Interviewer: The target is the ribosomal protein bS18-alanine N-acetyltransferase from Shewanellaceae, or possibly one domain of it, and the binder is a nanobody.

The target sequence is: MKIEALGQHDAPNMAFIESEAHSHPMSEGALADCFGPLYRCSGLYRDDVLLGFAIVQQIVDEATLFDICVLPSAQGKGLGKLLLEQVIADAQNHGAQVLMLEVRASNMAAIGLYQRLGFTEIGRRKGYYPTIDGREDAVLMDLRLDTAD

The starting nanobody is: QVQLVESGGGLVQPGGSLRLSCAASGFSLSSDPVGVLGWFRQAPGQGLEAVAAIKVFSGKTYYADSVKGRFTISRDNSKNTLYLQMNSLRAEDTAVYYCAADPAGGQGFRDVKHYWGQGTLVTVSS

Modelled complex:
Amino acid sequence: MKIEALGQHDAPNMAFIESEAHSHPMSEGALADCFGPLYRCSGLYRDDVLLGFAIVQQIVDEATLFDICVLPSAQGKGLGKLLLEQVIADAQNHGAQVLMLEVRASNMAAIGLYQRLGFTEIGRRKGYYPTIDGREDAVLMDLRLDTAD
Amino acid sequence: QVQLVESGGGLVQPGGSLRLSCAASGFSLSSDPVGVLGWFRQAPGQGLEAVAAIKVFSGKTYYADSVKGRFTISRDNSKNTLYLQMNSLRAEDTAVYYCAADPAGGQGFRDVKHYWGQGTLVTVSS
Repeated sequence: MKIEALGQHDAPNMAFIESEAHSHPMSEGALADCFGPLYRCSGLYRDDVLLGFAIVQQIVDEATLFDICVLPSAQGKGLGKLLLEQVIADAQNHGAQVLMLEVRASNMAAIGLYQRLGFTEIGRRKGYYPTIDGREDAVLMDLRLDTAD
Repeated sequence: QVQLVESGGGLVQPGGSLRLSCAASGFSLSSDPVGVLGWFRQAPGQGLEAVAAIKVFSGKTYYADSVKGRFTISRDNSKNTLYLQMNSLRAEDTAVYYCAADPAGGQGFRDVKHYWGQGTLVTVSS
């Protein structure tokens, strides 16, 4: 297992994983736009095969986990945790004082993982995410990095 | 129909001032899905540099160290316009300046557009 920085040329492979992992995926074009000055993209590889990625948006000292996904066939093996730990370390190395995220209220597994890594809920956006029959809330969470020194 | 248009660039002597404007049409700079407004610049032969940004909902502003104390980002929501006041200009500020509106974020929830203007040239030269 190896985590490396992604470039814009990786957008097609990211789009494949995105479309497999999320019910409402970002397009390849939207993913390709996430390589500007505010963004860092990291890929998780096994044997030169991209299995997952994360996108972090950072504005000076505030980082946001913009997207994280793992190919469904590779899920359930701790790879999401491994990738998120690297995201946290990278945010600290780039001077972030906080790492923020938003997640579907129904995604109990992801919320549990974020809580185990020290994220706490700070709010909700009512009806933020679409569902098949309506909408569901986003849970807003943050991890304070300035206390970790 | 959707666009950002920069204006206010031009030639100015070192120590001078310029005010850049960025007018949005076809979407609102002050609401979802827009979460971050920014000014970026690209000097000849250089990569794109973030100059200043404002978080839409908090109003918190950010500046590159190279421009702190000299540049001020602001907005007028009633005119749907972002501004960059540039004072004490230096030769190294010469670049094409772009405004951008970035989404608020959201893990894989929908196709969210990043909006960029076409740029306005600022030349600082004696």

What does the site look like?

Designer: The target offers hydrophobic residues such as L38, I59 and F66, acidic ones such as E62 and E102, and a loop carrying Y128 and Y129. Numbering runs sequentially along each chain, without an antibody scheme. Every structure and outcome here is computed, and nothing is measured in a lab. Each step starts from the working design, the best variant so far.

Interviewer: Does D111V/H114Y reduce the binder's affinity?

Designer: Yes, predicted affinity falls, so both substitutions are dropped. In CDR3, an acid becomes hydrophobic and a histidine becomes a larger aromatic. Neither version is placed reliably on the target, so contacts cannot explain the result, and neither substitution can be blamed alone.

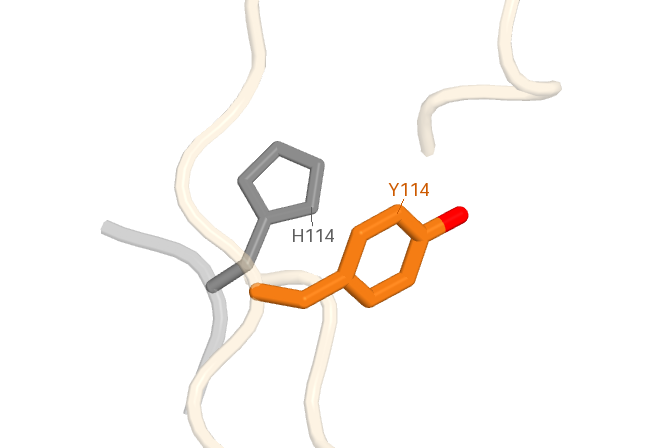
H114Y, with the old binder laid onto the new pose, shows the old side chain in gray and the new in orange; target residues, blue elsewhere, are too distant to draw. Dashes in these pictures mark polar contacts in a single prediction; the text counts only contacts that most of the models share.

Interviewer: A colleague thinks P103I binds more poorly than the working design. Is that true?

Designer: No, predicted binding is comparable. Isoleucine replaces proline's rigid ring in CDR3 with a branched hydrophobic side chain, but finds no consistent partner on the target. Proline stays.

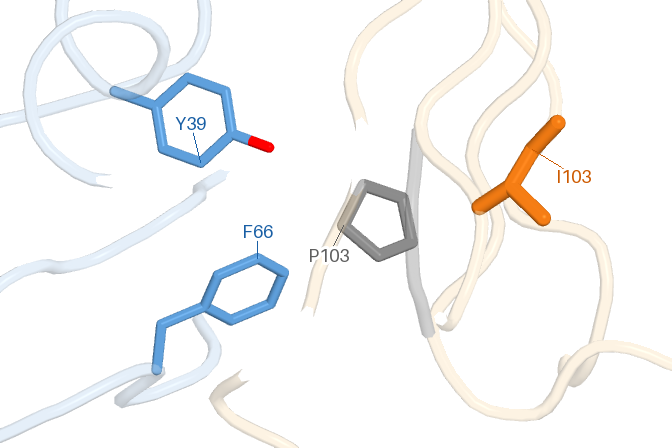
P103I is shown with target Y39 and F66.

Interviewer: What's the verdict on P33Y?

Designer: Favorable: binding is predicted to strengthen, and P33Y is carried forward. The CDR1 tyrosine rests against target Y128 and hydrogen-bonds to its backbone and to target R135. A ring with a polar tip plausibly suits those partners, though the proline version offers no reliable pose for comparison.

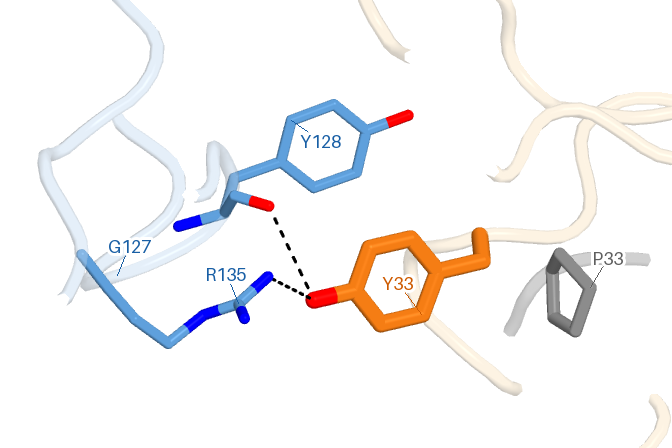
P33Y is shown with target G127, Y128 and R135.

Interviewer: Is Y62F deleterious to binding?

Designer: No, it is predicted to be neutral. The CDR2 tyrosine lies against target V60, while phenylalanine, lacking the hydroxyl, touches both I59 and V60. Either ring seems to suit this hydrophobic patch, and the working design keeps tyrosine.

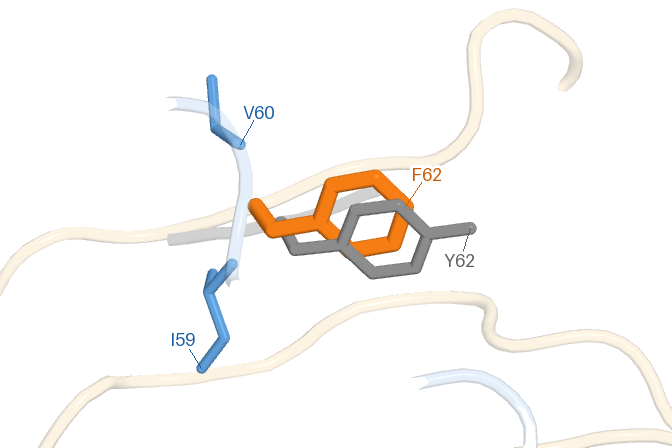
Y62F is shown with target I59 and V60.

Interviewer: With G105Q, would you call the binder stronger or weaker?

Designer: Stronger, by prediction, so it is kept. The CDR3 glycine only grazes target F66, E102 and Y128. Glutamine reaches target E102 and Y129 and hydrogen-bonds to the latter, suggesting that its length and amide fill a polar space. Elsewhere, the backbones of binder D32 and G108 gain hydrogen bonds to target Y128 and R104, respectively.

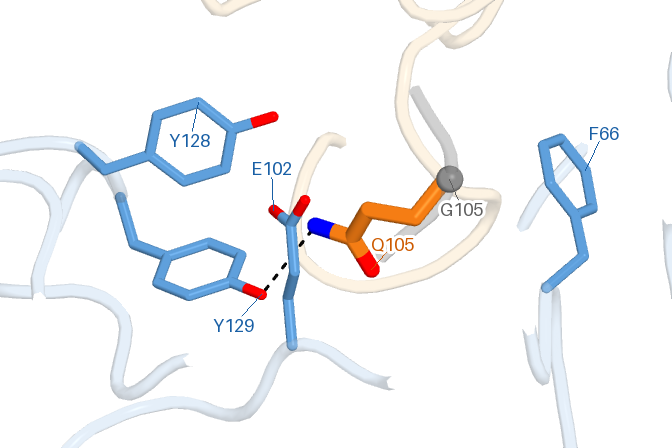
G105Q is shown with target F66, E102, Y128 and Y129.

Interviewer: Could D102L/F109G cost the binder some grip?

Designer: No, the modelled grip tightens, and both CDR3 substitutions are kept. Binder position 102 trades a hydrogen bond to target Y39 for nonpolar contact with it. At 109, phenylalanine lies against target Y128, Y129 and P130, whereas glycine only brushes H24 and Y129. Leucine may suit the aromatic partner, or glycine may let the loop settle, but their effects cannot be separated.

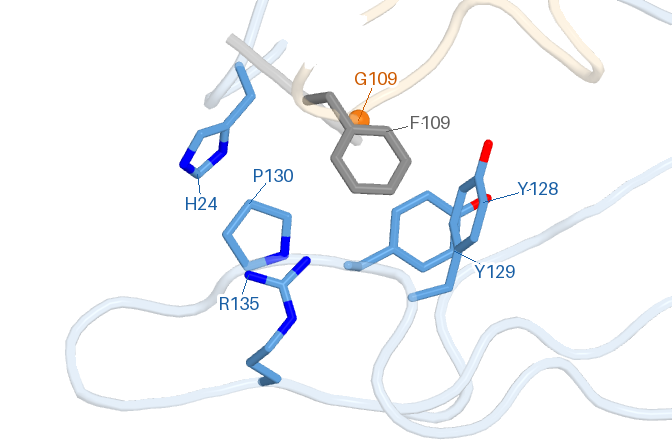
F109G is shown with target H24, Y128, Y129, P130 and R135.

Interviewer: Does H114Q reduce affinity?

Designer: Yes, computed affinity drops, so histidine stays. This CDR3 residue contacts target D33 and Y39, hydrogen-bonding to Y39. Glutamine still touches D33 and bonds to its backbone, but loses Y39. The histidine ring probably spans those two partners better.

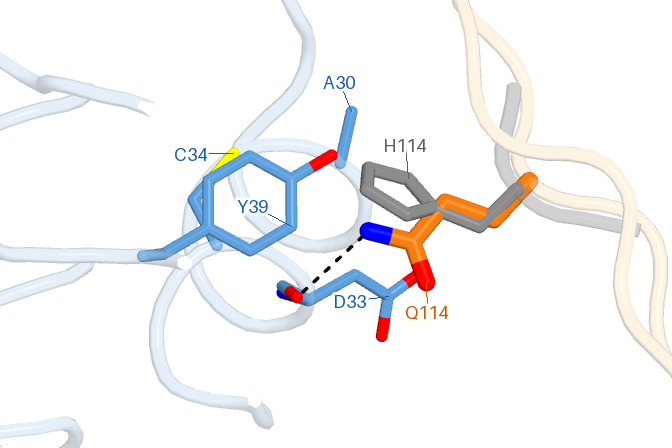
H114Q is shown with target A30, D33, C34 and Y39.

Interviewer: Is A104M deleterious?

Designer: Yes, it is predicted to be, and is set aside. The CDR3 alanine sits lightly against target T64, F66, E102 and Y128. Methionine presses on E102, while binder D32 loses its salt bridge to target R125. Nonpolar bulk beside an acid may offer too little to repay that disturbance.

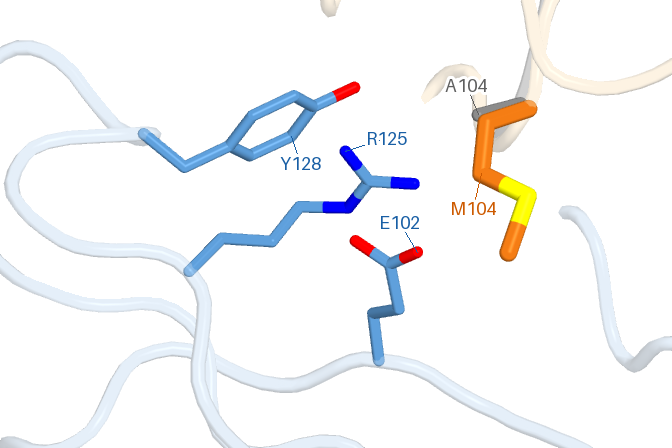
A104M is shown with target E102, R125 and Y128.

Interviewer: My colleague expects Q107A to bind more poorly. Do you agree?

Designer: Yes, the prediction sides with your colleague, so glutamine remains. In CDR3 it rests against target H22 and D67, whereas alanine merely skims these and their neighbors. A methyl group seems too short to maintain that contact.

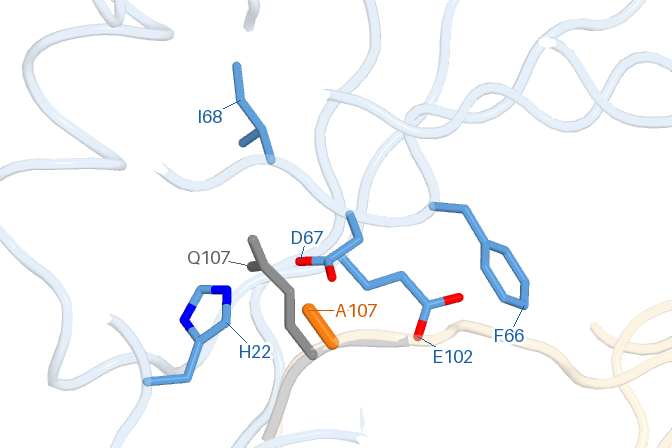
Q107A is shown with target H22, F66, D67, I68 and E102.

Interviewer: What's the verdict on G108L?

Designer: Unfavorable: weaker predicted binding, so glycine stays. This CDR3 glycine lightly touches target H24, Y129 and P130. Leucine leans on target Y128, but binder Y33 loses its contact there, and binder D32 loses its salt bridge. The added side chain may compete with CDR1 for space.

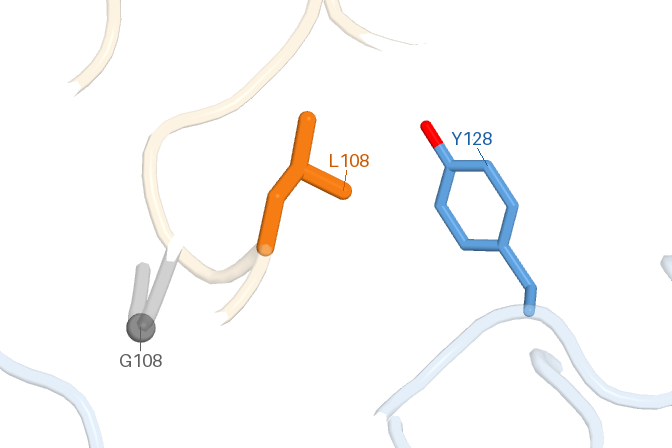
G108L is shown with target Y128, the old binder laid onto the new pose.

Interviewer: Would A104W make a stronger or weaker binder?

Designer: Weaker, as modelled, so it is not kept. Unlike the small alanine, tryptophan hydrogen-bonds to target E102 and lies against R125. However, the binder's D32 salt bridge disappears, and its Y33 and Q105 lose contact with target Y128. Accommodating the large ring apparently costs more than it returns.

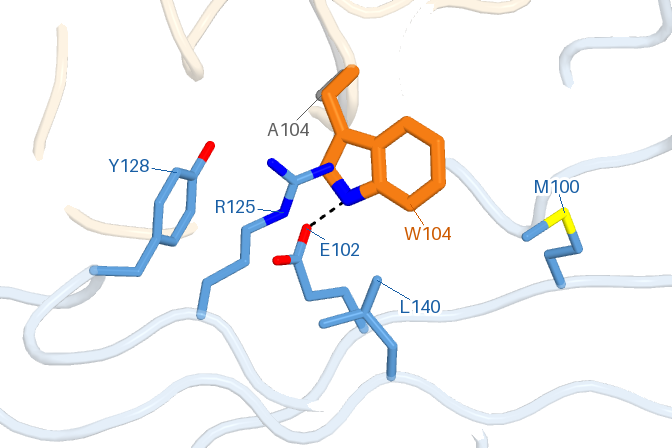
A104W is shown with target M100, E102, R125, Y128 and L140.

Interviewer: Could A104R loosen the grip?

Designer: No, the predicted grip stays about the same, and alanine is retained. Arginine forms a salt bridge with target E102 but sits near the like-charged target R125, and binder D32 again loses its bridge. Pairing with the acid may offset the cost of bulk, which methionine and tryptophan fail to do.

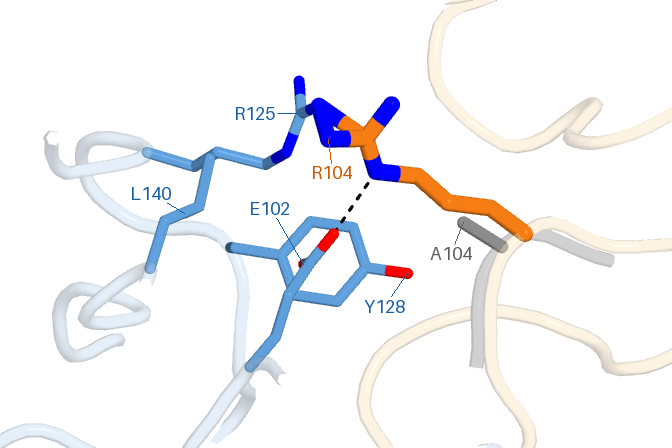
A104R is shown with target E102, R125, Y128 and L140.

Interviewer: Does G106I reduce affinity?

Designer: Yes, predicted affinity falls sharply, and glycine stays. This CDR3 glycine makes a backbone-to-backbone hydrogen bond with F66 in a target strand. Isoleucine loses that bond and touches target M26 instead. Its branched side chain probably prevents the two backbones from approaching closely.

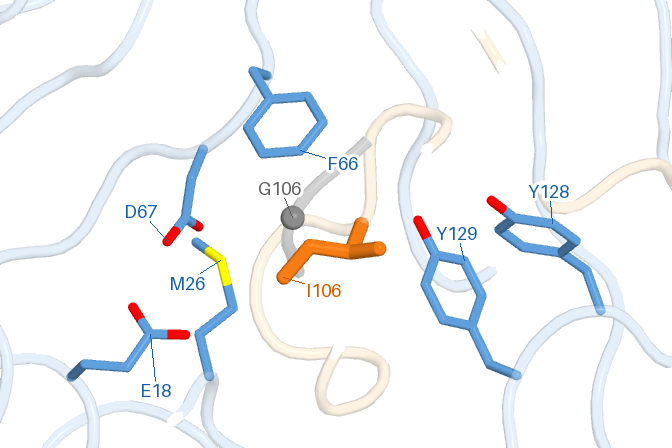
G106I is shown with target E18, M26, F66, D67, Y128 and Y129.

Interviewer: Is my colleague right that S58A binds more poorly?

Designer: Yes, according to the prediction, so serine is kept. Its hydroxyl in CDR2 can hydrogen-bond to target E62, while alanine has no lasting target contact. Losing that donor beside an acid is a likely cause.

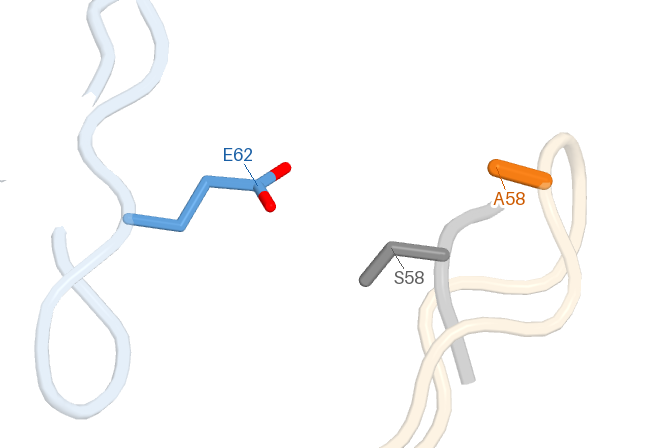
S58A is shown with target E62.

Interviewer: What's the verdict on V36L?

Designer: Favorable: stronger predicted binding, so it joins the working design. The CDR1 valine touches target Q57 and I59. Leucine reaches L38 and I59, plausibly a better hydrophobic match. Partners also change around target E62, which gains a salt bridge with binder K55 and loses its hydrogen bond with binder S58.

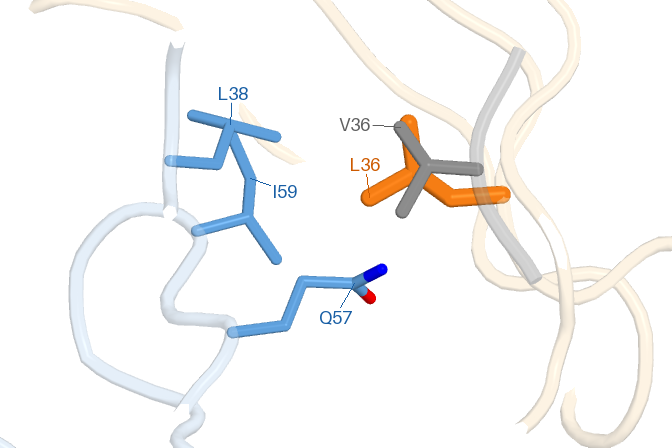
V36L is shown with target L38, Q57 and I59.

Interviewer: Is P103R deleterious?

Designer: Yes, severely so in the prediction, and proline stays. Both residues contact target F66, so that alone explains little. Elsewhere in CDR3, Q105 loses contact with target Y128 and V112 with target M26. A long, charged side chain may fit poorly here and shift the loop. Losing proline need not be the cause, since isoleucine is tolerated in the starting design.

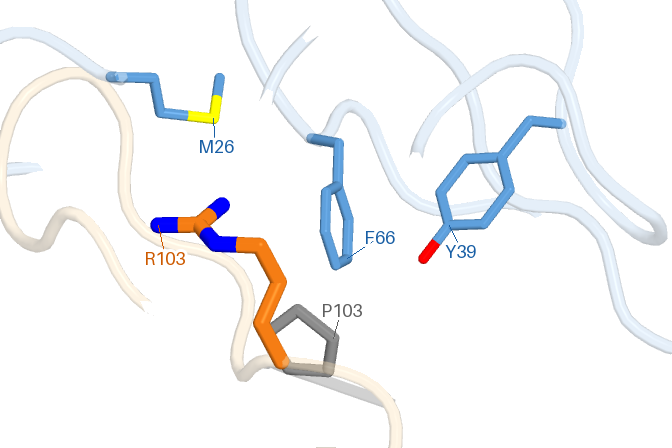
P103R is shown with target M26, Y39 and F66.

Interviewer: Which design comes out best overall?

Designer: The one carrying P33Y/V36L/D102L/G105Q/F109G. It is predicted to bind far better than the start, with a confidently modelled interface.

Its sequence is: QVQLVESGGGLVQPGGSLRLSCAASGFSLSSDYVGLLGWFRQAPGQGLEAVAAIKVFSGKTYYADSVKGRFTISRDNSKNTLYLQMNSLRAEDTAVYYCAALPAQGQGGRDVKHYWGQGTLVTVSS

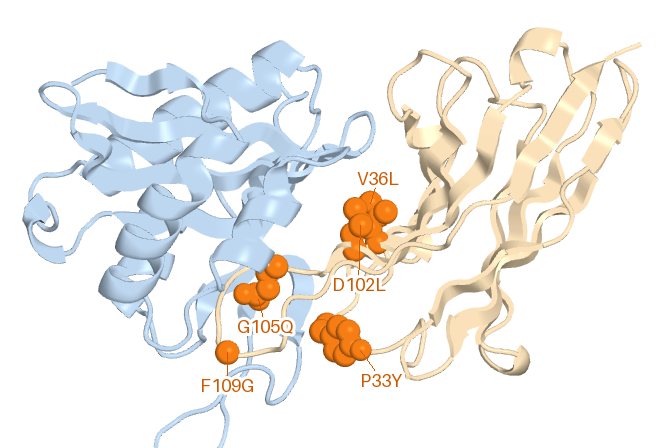
The final complex shows the target in pale blue and the binder in pale orange, with side chains that differ from the start as orange spheres.

Interviewer: What does this target want from a binder?

Designer: In CDR3, the predictions favor glycine at 106 for backbone pairing with target F66, glutamine at 105 for hydrogen bonds to target E102 and Y129, and histidine at 114 against target D33 and Y39. Binder P103 and V112 add nonpolar contact with target F66 and M26. Glutamine is preferred over alanine at 107, and L102 with G109 is favored as a pair.

Outside CDR3, they favor hydrophobic cover for target P37, L38, I59 and V60, supplied by binder L36, A53 and Y62 and framework F40 and L48. Target E62 takes a positive charge and a hydrogen-bond donor, from binder K55 and Y62. Binder Y33 and S58 are favored at their steps, although their hydrogen bonds are not among the final contacts.

The predictions argue against bulk at binder 106 and arginine at 103 most of all, followed by leucine at 108 and large uncharged residues at 104. Several of these make new contacts while their neighbors lose old ones, so a substitution is best judged across the whole interface.